User: What surface of the target does this binder cover?

Expert: A mostly helical patch, rich in acidic side chains, on a ferritin-like domain-containing protein from Alphaproteobacteria. The binder is a nanobody. The structures and outcomes here are model predictions, so experiments might show something different.

User: The target sequence is: MAKASTLKEYPTDLTKAEDHIKAVCERMRDYGKKVREAIDTTDEAGDADTADLFTAASRTADKDLWFMESHLE

The starting nanobody is: EVQLVESGGGLVQAGGSLRLSCAASGSDLSKHTNRWYRQAPGKQRELVASIRKSGGTTYVDSVKGRFTISRDNAENTLYLQMNSLKPEDTAVYYCWDRDLGDYVVEYWGQGTQVTVSS

Structure prediction before any mutation:
């Protein structure tokens, strides 16, 4: 019975960390969507330079999101 | 698995014309912004022309009125019609495609050489 309590007691710190990572990932997904919308908007306005800046920002955000998501396993 | 294959380059006299093609596979060009870039010897790669999902087009000032970018959705092929060619148009021309799906991905062709002799 003593070992059963260990199996039932998940580290609270790990669960909190996963919840924080999930919240950050949701914010990053929202940011990524808004940046992709900005690419479309600026591109359709004929401002290729600004669209390219947002494209670079989008690629960075995607890499950061992938990295954060890898912590949720 | 996405491939962009340029063709139509070659040697041409000043004042002549060439039509470049970029055949795409694994990517639907009609859903994306597509561009032609060029890189002259000793220079940085520069934008030449862009065609957007909407069909709207943009050109660098040095080619306006001489070059026309177009897209054939049925053939999934991007074109650059180059008229009134000048020696300064000599460069390797690159096809470019930007996919805005769930992730932003940019694809490049390998390039086709255009040489304009005086």
């Amino acid at each position: 019975m003593a070992k059963a309590s260990t199996l039932k007691e998940y580290p609270t710190d790990l669960t909190k960390a996963e919840d924080h990572i999930k919240a950050v990932c949701e914010r990053m997904r929202d940011y990524g969507k808004k940046v992709r919308e900005a690419i479309d908007t600026t591109d359709e306005a004929g401002d290729a330079d600004t669209a390219d800046l947002f494209t670079a920002a989008s690629r960075t955000a995607d890499k950061d999101l992938w990295f954060m998501e890898s912590h949720l396993e | 698995e996405v491939q962009l294959v340029e063709s139509g380059g070659g040697l041409v006299q000043a004042g002549g014309s060439l039509r470049l093609s970029c055949a795409a596979s694994g990517s639907d060009l009609s859903k994306h912004t597509n561009r032609w870039y060029r890189q002259a010897p000793g220079k940085q790669r520069e934008l030449v022309a862009s065609i957007r999902k909407s069909g709207g087009t943009t050109y660098v000032d040095s080619v306006k009125g001489r070059f026309t970018i177009s897209r054939d959705n049925a053939e999934n092929t991007l074109y650059l019609q180059m008229n009134s060619l000048k020696p300064e148009d000599t460069a390797v021309y690159y096809c470019w495609d930007r996919d805005l799906g769930d992730y932003v991905v940019e694809y490049w062709g390998q390039g086709t050489q255009v040489t304009v002799s005086s």

Numbering runs sequentially along each chain, with no antibody scheme, and every mutation is in the binder. How does the starting design sit?

Expert: In CDR1, Thr33 hydrogen-bonds to target Asp43, and Arg35 forms salt bridges with target Asp43 and Asp52. In CDR2, Arg52, Lys53 and Ser54 meet target Asp43, Asp40 and Glu44. CDR3 stretches from target Arg36 to Asp62, with its Arg98 sharing Arg35's aspartates. This design is the initial running best.

User: Does it bind better with threonine 58 to tyrosine and glutamate 106 to aspartate?

Expert: No, it is predicted to bind worse. Binder Thr58 in CDR2 has no steady contact, and Glu106 in CDR3 only grazes target Thr55 and Arg59. The mutant has no reliable pose, and those faint contacts don't explain why.

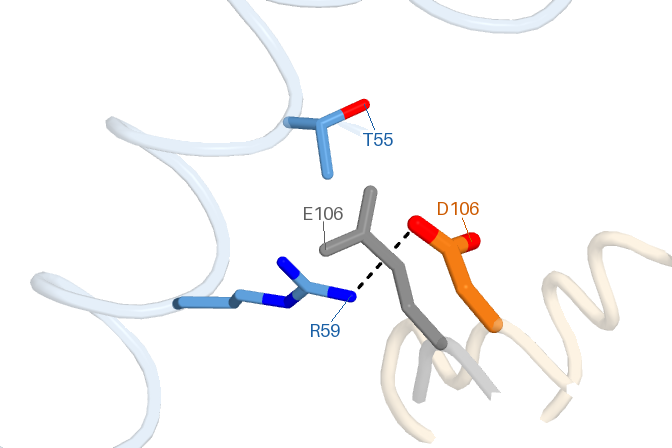
Glutamate 106 to aspartate near target Thr55 and Arg59, with the old side chain gray, the new one orange and target residues blue. Dashes in these pictures mark polar contacts in a single prediction; only those that persist from model to model count as bonds in the text.

User: With arginine 35 to lysine and serine 54 to tyrosine, would binding suffer?

Expert: Yes, predicted binding suffers, and the placement becomes uncertain. Lysine keeps the charge but may not span target Asp43 and Asp52 as arginine's broad tip does. Tyrosine may be too bulky to reproduce Ser54's hydrogen bonding to target Glu44.

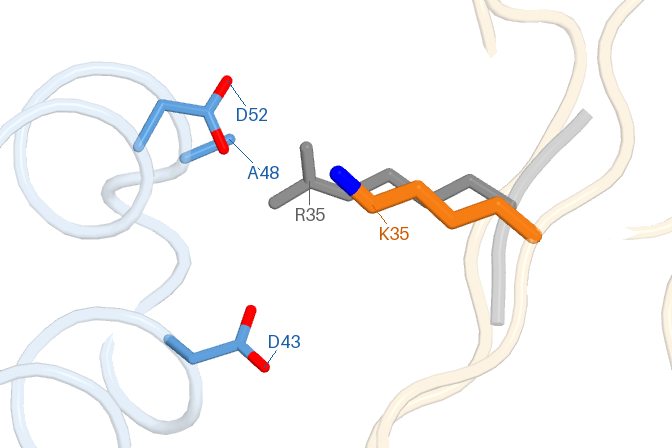
Arginine 35 to lysine beside target Asp43, Ala48 and Asp52.

User: Evaluate threonine 33 to tryptophan with arginine 35 to lysine.

Expert: It probably underperforms the running best. Both original residues bond to target Asp43, so a large ring and a shorter cation could disturb the same spot. No dependable pose emerges, and lysine is still untested alone.

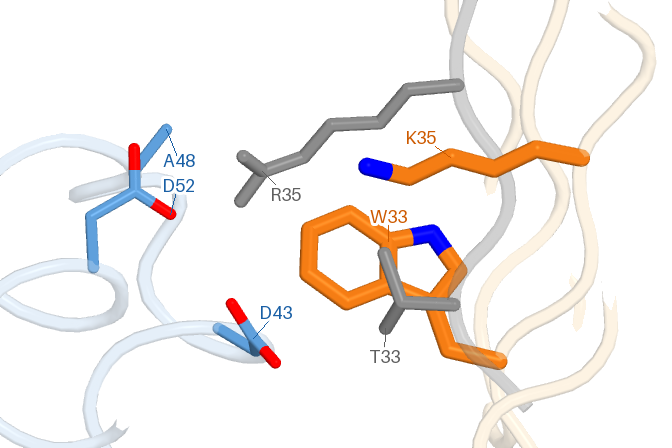
Threonine 33 to tryptophan and arginine 35 to lysine, with target Asp43, Ala48 and Asp52.

User: Is binding better with threonine 33 to isoleucine and leucine 100 to tyrosine?

Expert: No, it is modelled as worse, with no settled pose. Isoleucine cannot make Thr33's hydrogen bond to target Asp43. Leu100 in CDR3 rests against target Ile39, a hydrophobic pairing that a larger, more polar ring may upset.

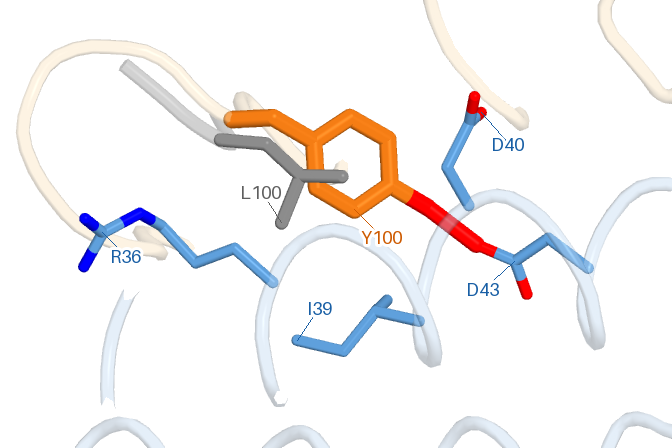
Leucine 100 to tyrosine near target Arg36, Ile39, Asp40 and Asp43.

User: Would arginine 35 to asparagine and lysine 53 to tyrosine hurt binding?

Expert: Yes, binding is expected to suffer. Neutral side chains cannot form Arg35's salt bridges with target Asp43 and Asp52, or Lys53's with target Asp40. Losing that attraction may be why the binder finds no clear position.

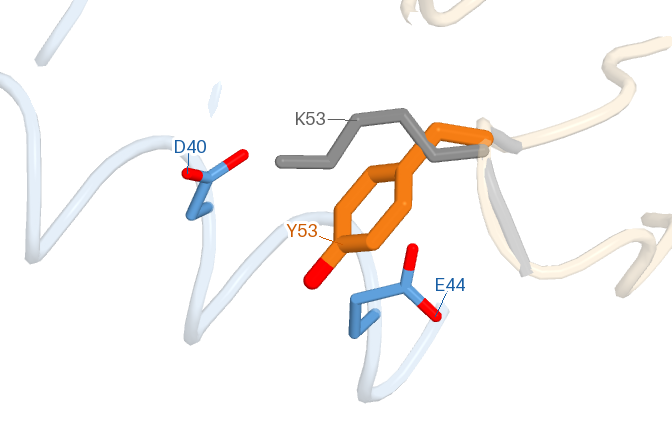
Lysine 53 to tyrosine, laid onto the earlier design's pose, with target Asp40 and Glu44.

User: How do threonine 33 to valine and arginine 52 to isoleucine compare?

Expert: The design probably falls short of the running best. Binder Thr33 hydrogen-bonds to target Asp43, while Arg52 bonds to that residue's backbone and lies against target Glu44. The pose is now uncertain, perhaps because purely hydrophobic replacements offer these acids no polar partner.

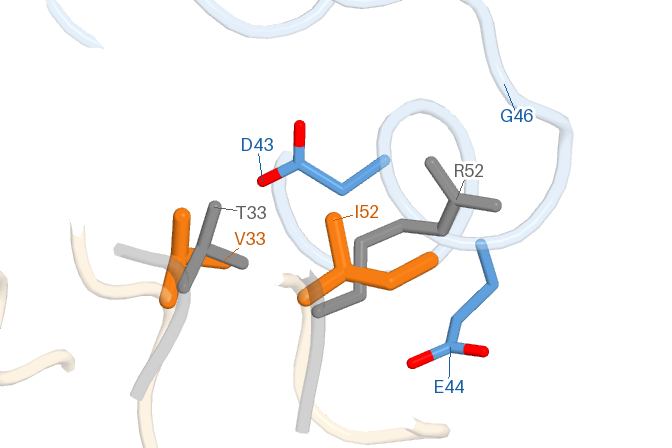
Arginine 52 to isoleucine and threonine 33 to valine, with target Asp43, Glu44 and Gly46.

User: Do leucine 100 to tyrosine and glutamate 106 to glycine improve binding?

Expert: No, the prediction is worse, again without a trustworthy pose. Tyrosine may spoil the fit against target Ile39, and glycine may loosen CDR3 near target Thr55 and Arg59. The starting design remains the running best.

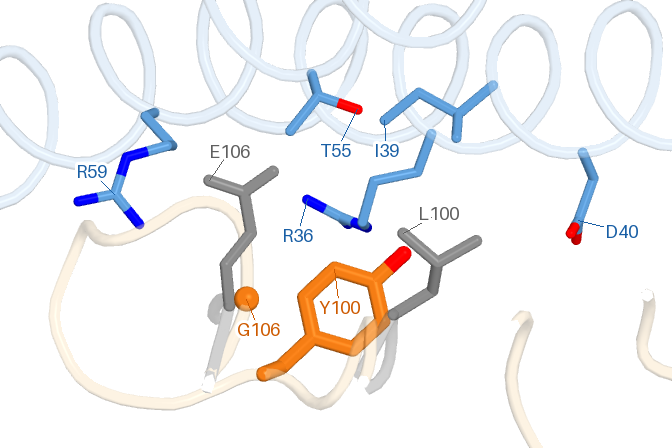
Leucine 100 to tyrosine and glutamate 106 to glycine, laid onto the earlier design's pose, with target Arg36, Ile39, Asp40, Thr55 and Arg59.

User: With threonine 33 to histidine and arginine 52 to serine, would binding suffer?

Expert: No, predicted binding actually improves greatly, making this the running best. Where Thr33 bonded to target Asp43, His33 hydrogen-bonds to target Asp40 and lies against Asp43 and Glu44. Binder Ser52 gives up arginine's bond to the target backbone but hydrogen-bonds to Glu44.

Elsewhere, binder Arg35 gains packing on target Ala48, Arg98 on target Asp43, and Glu106 forms a salt bridge with target Arg59, though Val104 leaves target Ser58. The small serine may make room for histidine, but neither mutation can be credited alone.

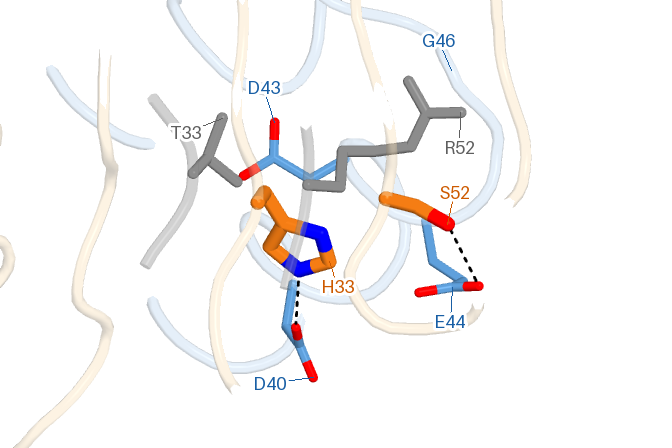
Arginine 52 to serine and threonine 33 to histidine, with target Asp40, Asp43, Glu44 and Gly46.

User: Evaluate arginine 35 to glutamate with tyrosine 103 to serine.

Expert: It probably underperforms the running best by a wide margin, and its pose is unresolved. Glutamate would put negative charge beside target Asp43 and Asp52, likely turning attraction into repulsion. Serine also removes the CDR3 ring that rests on target Asp62.

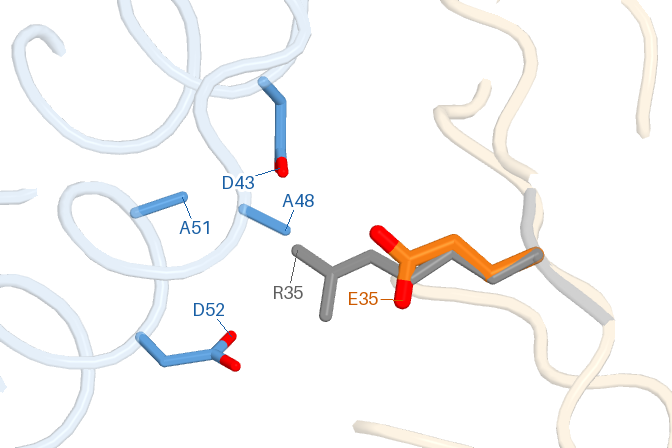
Arginine 35 to glutamate, laid onto the earlier design's pose, with target Asp43, Ala48, Ala51 and Asp52.

User: Does it bind better with serine 54 to threonine and aspartate 102 to tryptophan?

Expert: No, it is computed to be worse. Thr54 still hydrogen-bonds to target Glu44 and adds packing, but serine's backbone bond there is gone. Trp102 in CDR3 keeps the backbone bond to target Arg36 without adding a contact, and binder Arg98 stops packing on target Asp43. The cause is unclear.

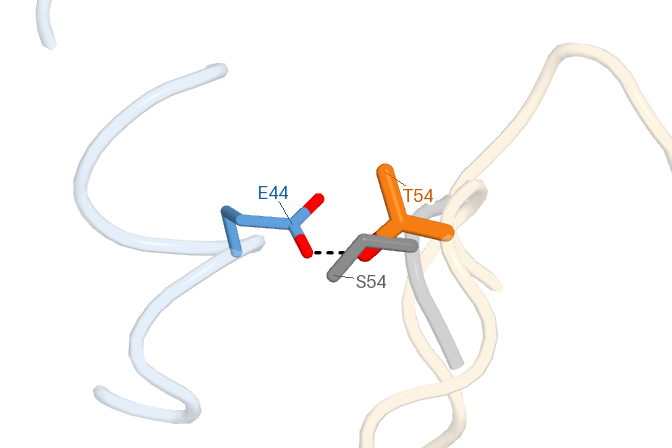
Serine 54 to threonine beside target Glu44.

User: Would aspartate 102 to phenylalanine and glutamate 106 to aspartate harm binding?

Expert: No, binding is predicted to improve, and this becomes the running best. Phe102 retains the backbone bond to target Arg36. Glu106 sits close to the like-charged target Asp52; the shorter Asp106 avoids that while keeping the salt bridge with target Arg59. Binder Arg98 shifts its packing from target Asp43 to Thr55.

Less repulsion is a plausible reason, though Asp106 also appeared in a worse design earlier, with a different partner and background.

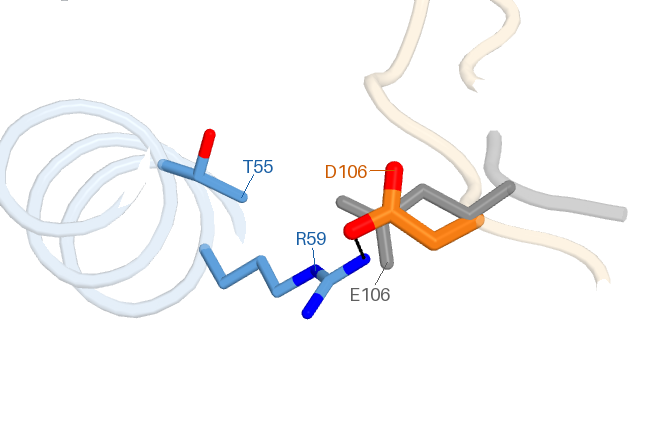
Glutamate 106 to aspartate near target Thr55 and Arg59.

User: Evaluate threonine 58 to tyrosine with tyrosine 103 to leucine.

Expert: It probably matches the running best, which stays. Binder Thr58 only brushes target Ala45 and Gly46, whereas Tyr58 packs against them and hydrogen-bonds to the backbone of target Glu44. Leu103 rests on target Asp62 as tyrosine did. Added contacts need not bring a net gain.

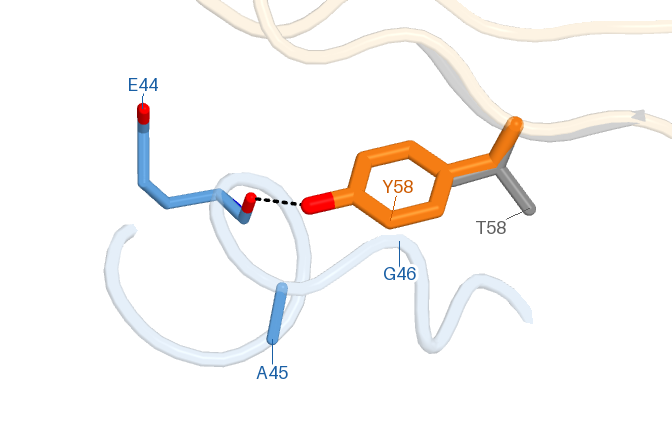
Threonine 58 to tyrosine, with target Glu44, Ala45 and Gly46.

User: Is binding better with glycine 101 to glutamine and aspartate 106 to tyrosine?

Expert: No, it is predicted to be far worse. Gln101 in CDR3 hardly reaches the target, much like glycine. Tyr106 trades the salt bridge with target Arg59 for packing on target Thr55, which binder Arg98 stops packing against. Binder Val104 picks up target Arg36 and Arg59, but apparently cannot offset the lost charge pair or glycine's flexibility.

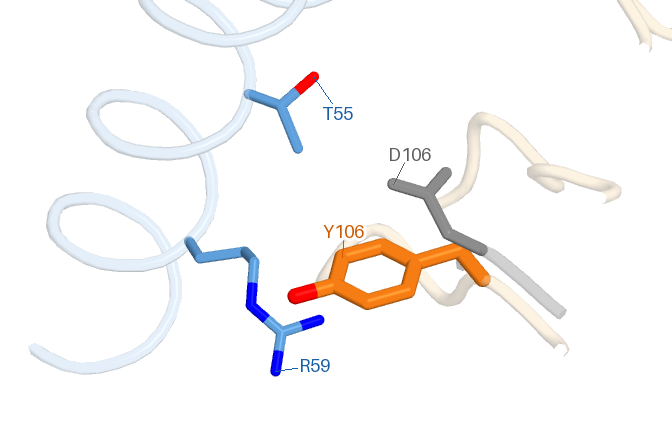
Aspartate 106 to tyrosine near target Thr55 and Arg59.

User: With valine 104 to glutamate and aspartate 106 to tyrosine, would binding suffer?

Expert: Yes, heavily, in the model. Val104 in CDR3 lies against target Ile39 and Thr55; glutamate keeps Ile39 and hydrogen-bonds to target Ser58, but brings charge to a hydrophobic contact. Tyr106 touches target Thr55 and Arg59 without a salt bridge. Binder Phe102 and Tyr103 lose target Arg36 and Asp62, suggesting the loop is displaced.

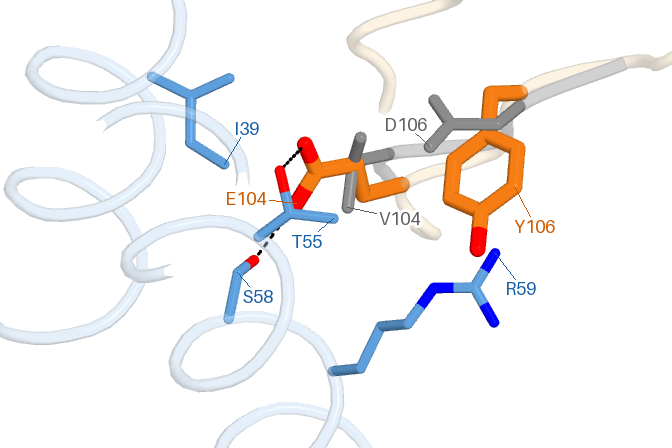
Valine 104 to glutamate and aspartate 106 to tyrosine, with target Ile39, Thr55, Ser58 and Arg59.

User: Evaluate histidine 33 to threonine with serine 52 to arginine.

Expert: It probably falls far below the running best. These starting residues regain their bonds to target Asp43 but give up His33's bond to target Asp40 and Ser52's to target Glu44. Binder Lys53 gains a backbone bond to Glu44, while Arg98 leaves target Ile39. Fit seems to matter more here than extra positive charge.

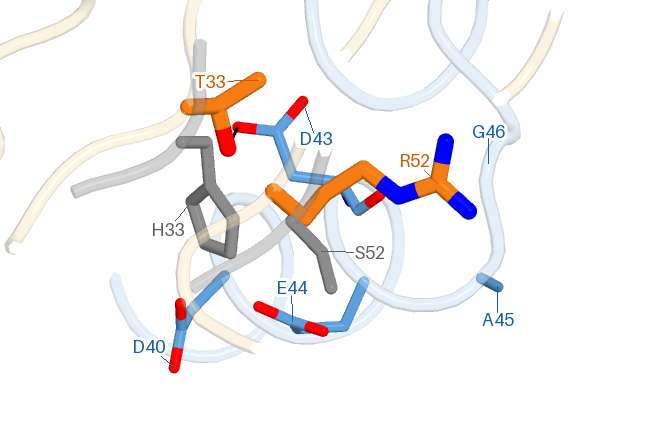
Serine 52 to arginine and histidine 33 to threonine, with target Asp40, Asp43, Glu44, Ala45 and Gly46.

User: Do arginine 98 to glutamine and aspartate 106 to proline help?

Expert: No, expected binding is much worse. Binder Arg98 bridges target Asp43 and Asp52, hydrogen-bonds to Thr55 and packs on Ile39 and Thr55; glutamine merely skims those last two. Proline loses the salt bridge with target Arg59. Binder Val104's new contacts with target Arg36 and Arg59 seem poor compensation.

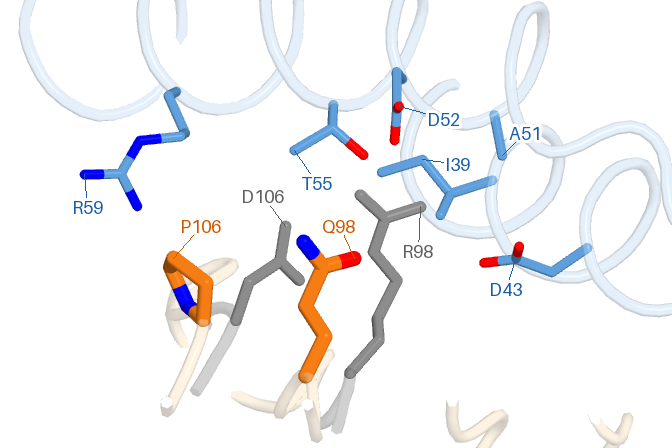
Arginine 98 to glutamine and aspartate 106 to proline, with target Ile39, Asp43, Ala51, Asp52, Thr55 and Arg59.

User: Would serine 54 to arginine and arginine 98 to lysine weaken binding?

Expert: Yes, predicted binding drops sharply. Arg54 leans on target Glu44 without serine's hydrogen bond. Lys98 still reaches target Ile39, Asp43 and Thr55 but loses Asp52, suggesting that charge alone cannot replace arginine's forked tip. Either mutation could contribute.

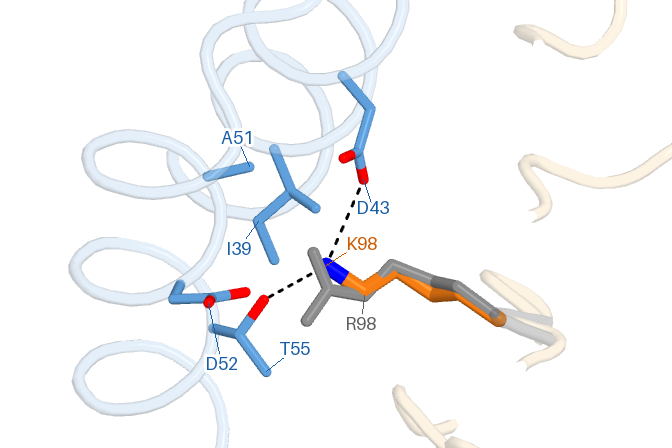
Arginine 98 to lysine, with target Ile39, Asp43, Ala51, Asp52 and Thr55.

User: Evaluate serine 52 to alanine with tyrosine 103 to isoleucine.

Expert: It probably ties with the running best, which is kept. Binder Ala52 loses the hydrogen bond to target Glu44 but still packs there. Ile103 only grazes target Arg36 and Asp62, and binder Thr58 settles against target Gly46. Neither the serine hydroxyl nor the tyrosine ring appears essential.

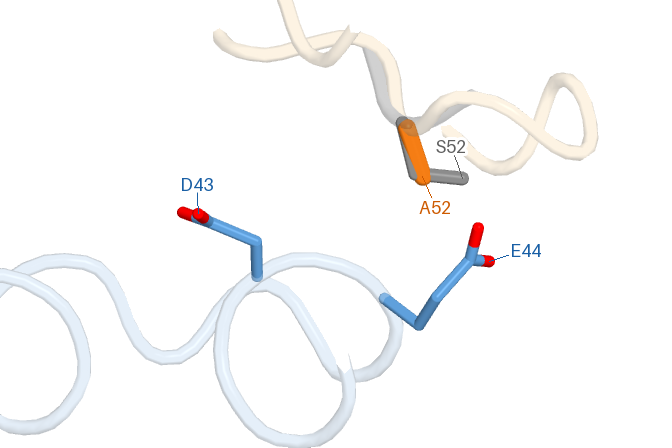
Serine 52 to alanine beside target Asp43 and Glu44.

User: Does it bind better with serine 50 to aspartate and serine 52 to glycine?

Expert: No, it is modelled as far worse. Ser50 in CDR2 just brushes target Gly46, and aspartate brings negative charge near target Asp43. Binder Gly52 nearly loses touch with target Glu44, although Lys53 gains a backbone bond there. Repulsion, lost packing or both may be responsible.

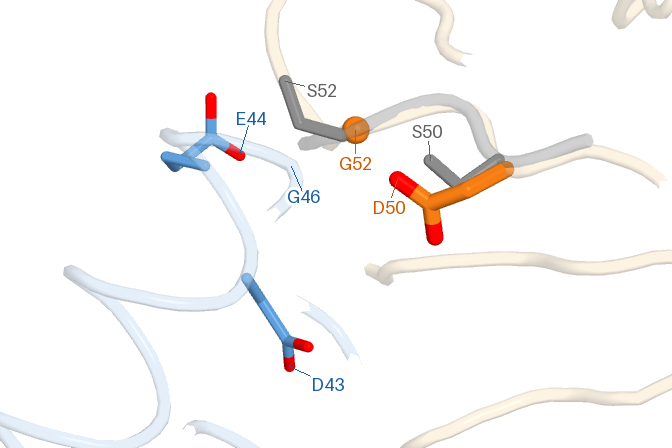
Serine 52 to glycine and serine 50 to aspartate, with target Asp43, Glu44 and Gly46.

User: Which design is best overall?

Expert: The one carrying threonine 33 to histidine, arginine 52 to serine, aspartate 102 to phenylalanine and glutamate 106 to aspartate. It is predicted to be far better than the start, with moderate confidence in its interface.

Its sequence is: EVQLVESGGGLVQAGGSLRLSCAASGSDLSKHHNRWYRQAPGKQRELVASISKSGGTTYVDSVKGRFTISRDNAENTLYLQMNSLKPEDTAVYYCWDRDLGFYVVDYWGQGTQVTVSS

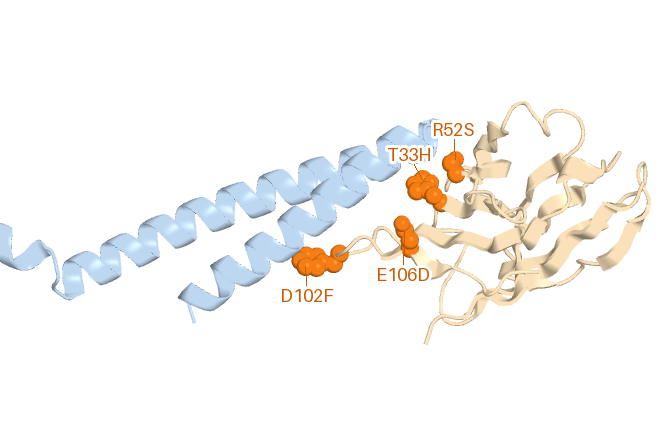
The final complex, with the target pale blue, the binder pale orange and side chains that differ from the start as orange spheres.

User: What does this target want from a binder?

Expert: The predictions favor arginines at binder positions 35 and 98, both bridging target Asp43 and Asp52. Around target Asp40 and Glu44, they favor histidine at 33 paired with a small residue at 52, serine or alanine, alongside Lys53 and Ser54. In CDR3, they favor hydrophobic Leu100 and Val104 against target Ile39, and a short acid at 106 facing target Arg59. Binder position 102 bonds through its backbone, while 58 and 103 appear more tolerant.

Because the mutations come in pairs, single-position lessons are inferences. With that caution, the predictions argue against replacing either central arginine, even with lysine, placing acids at 35, 50 or 104, putting bulk at 52 or 54, and giving up the negative charge at 106.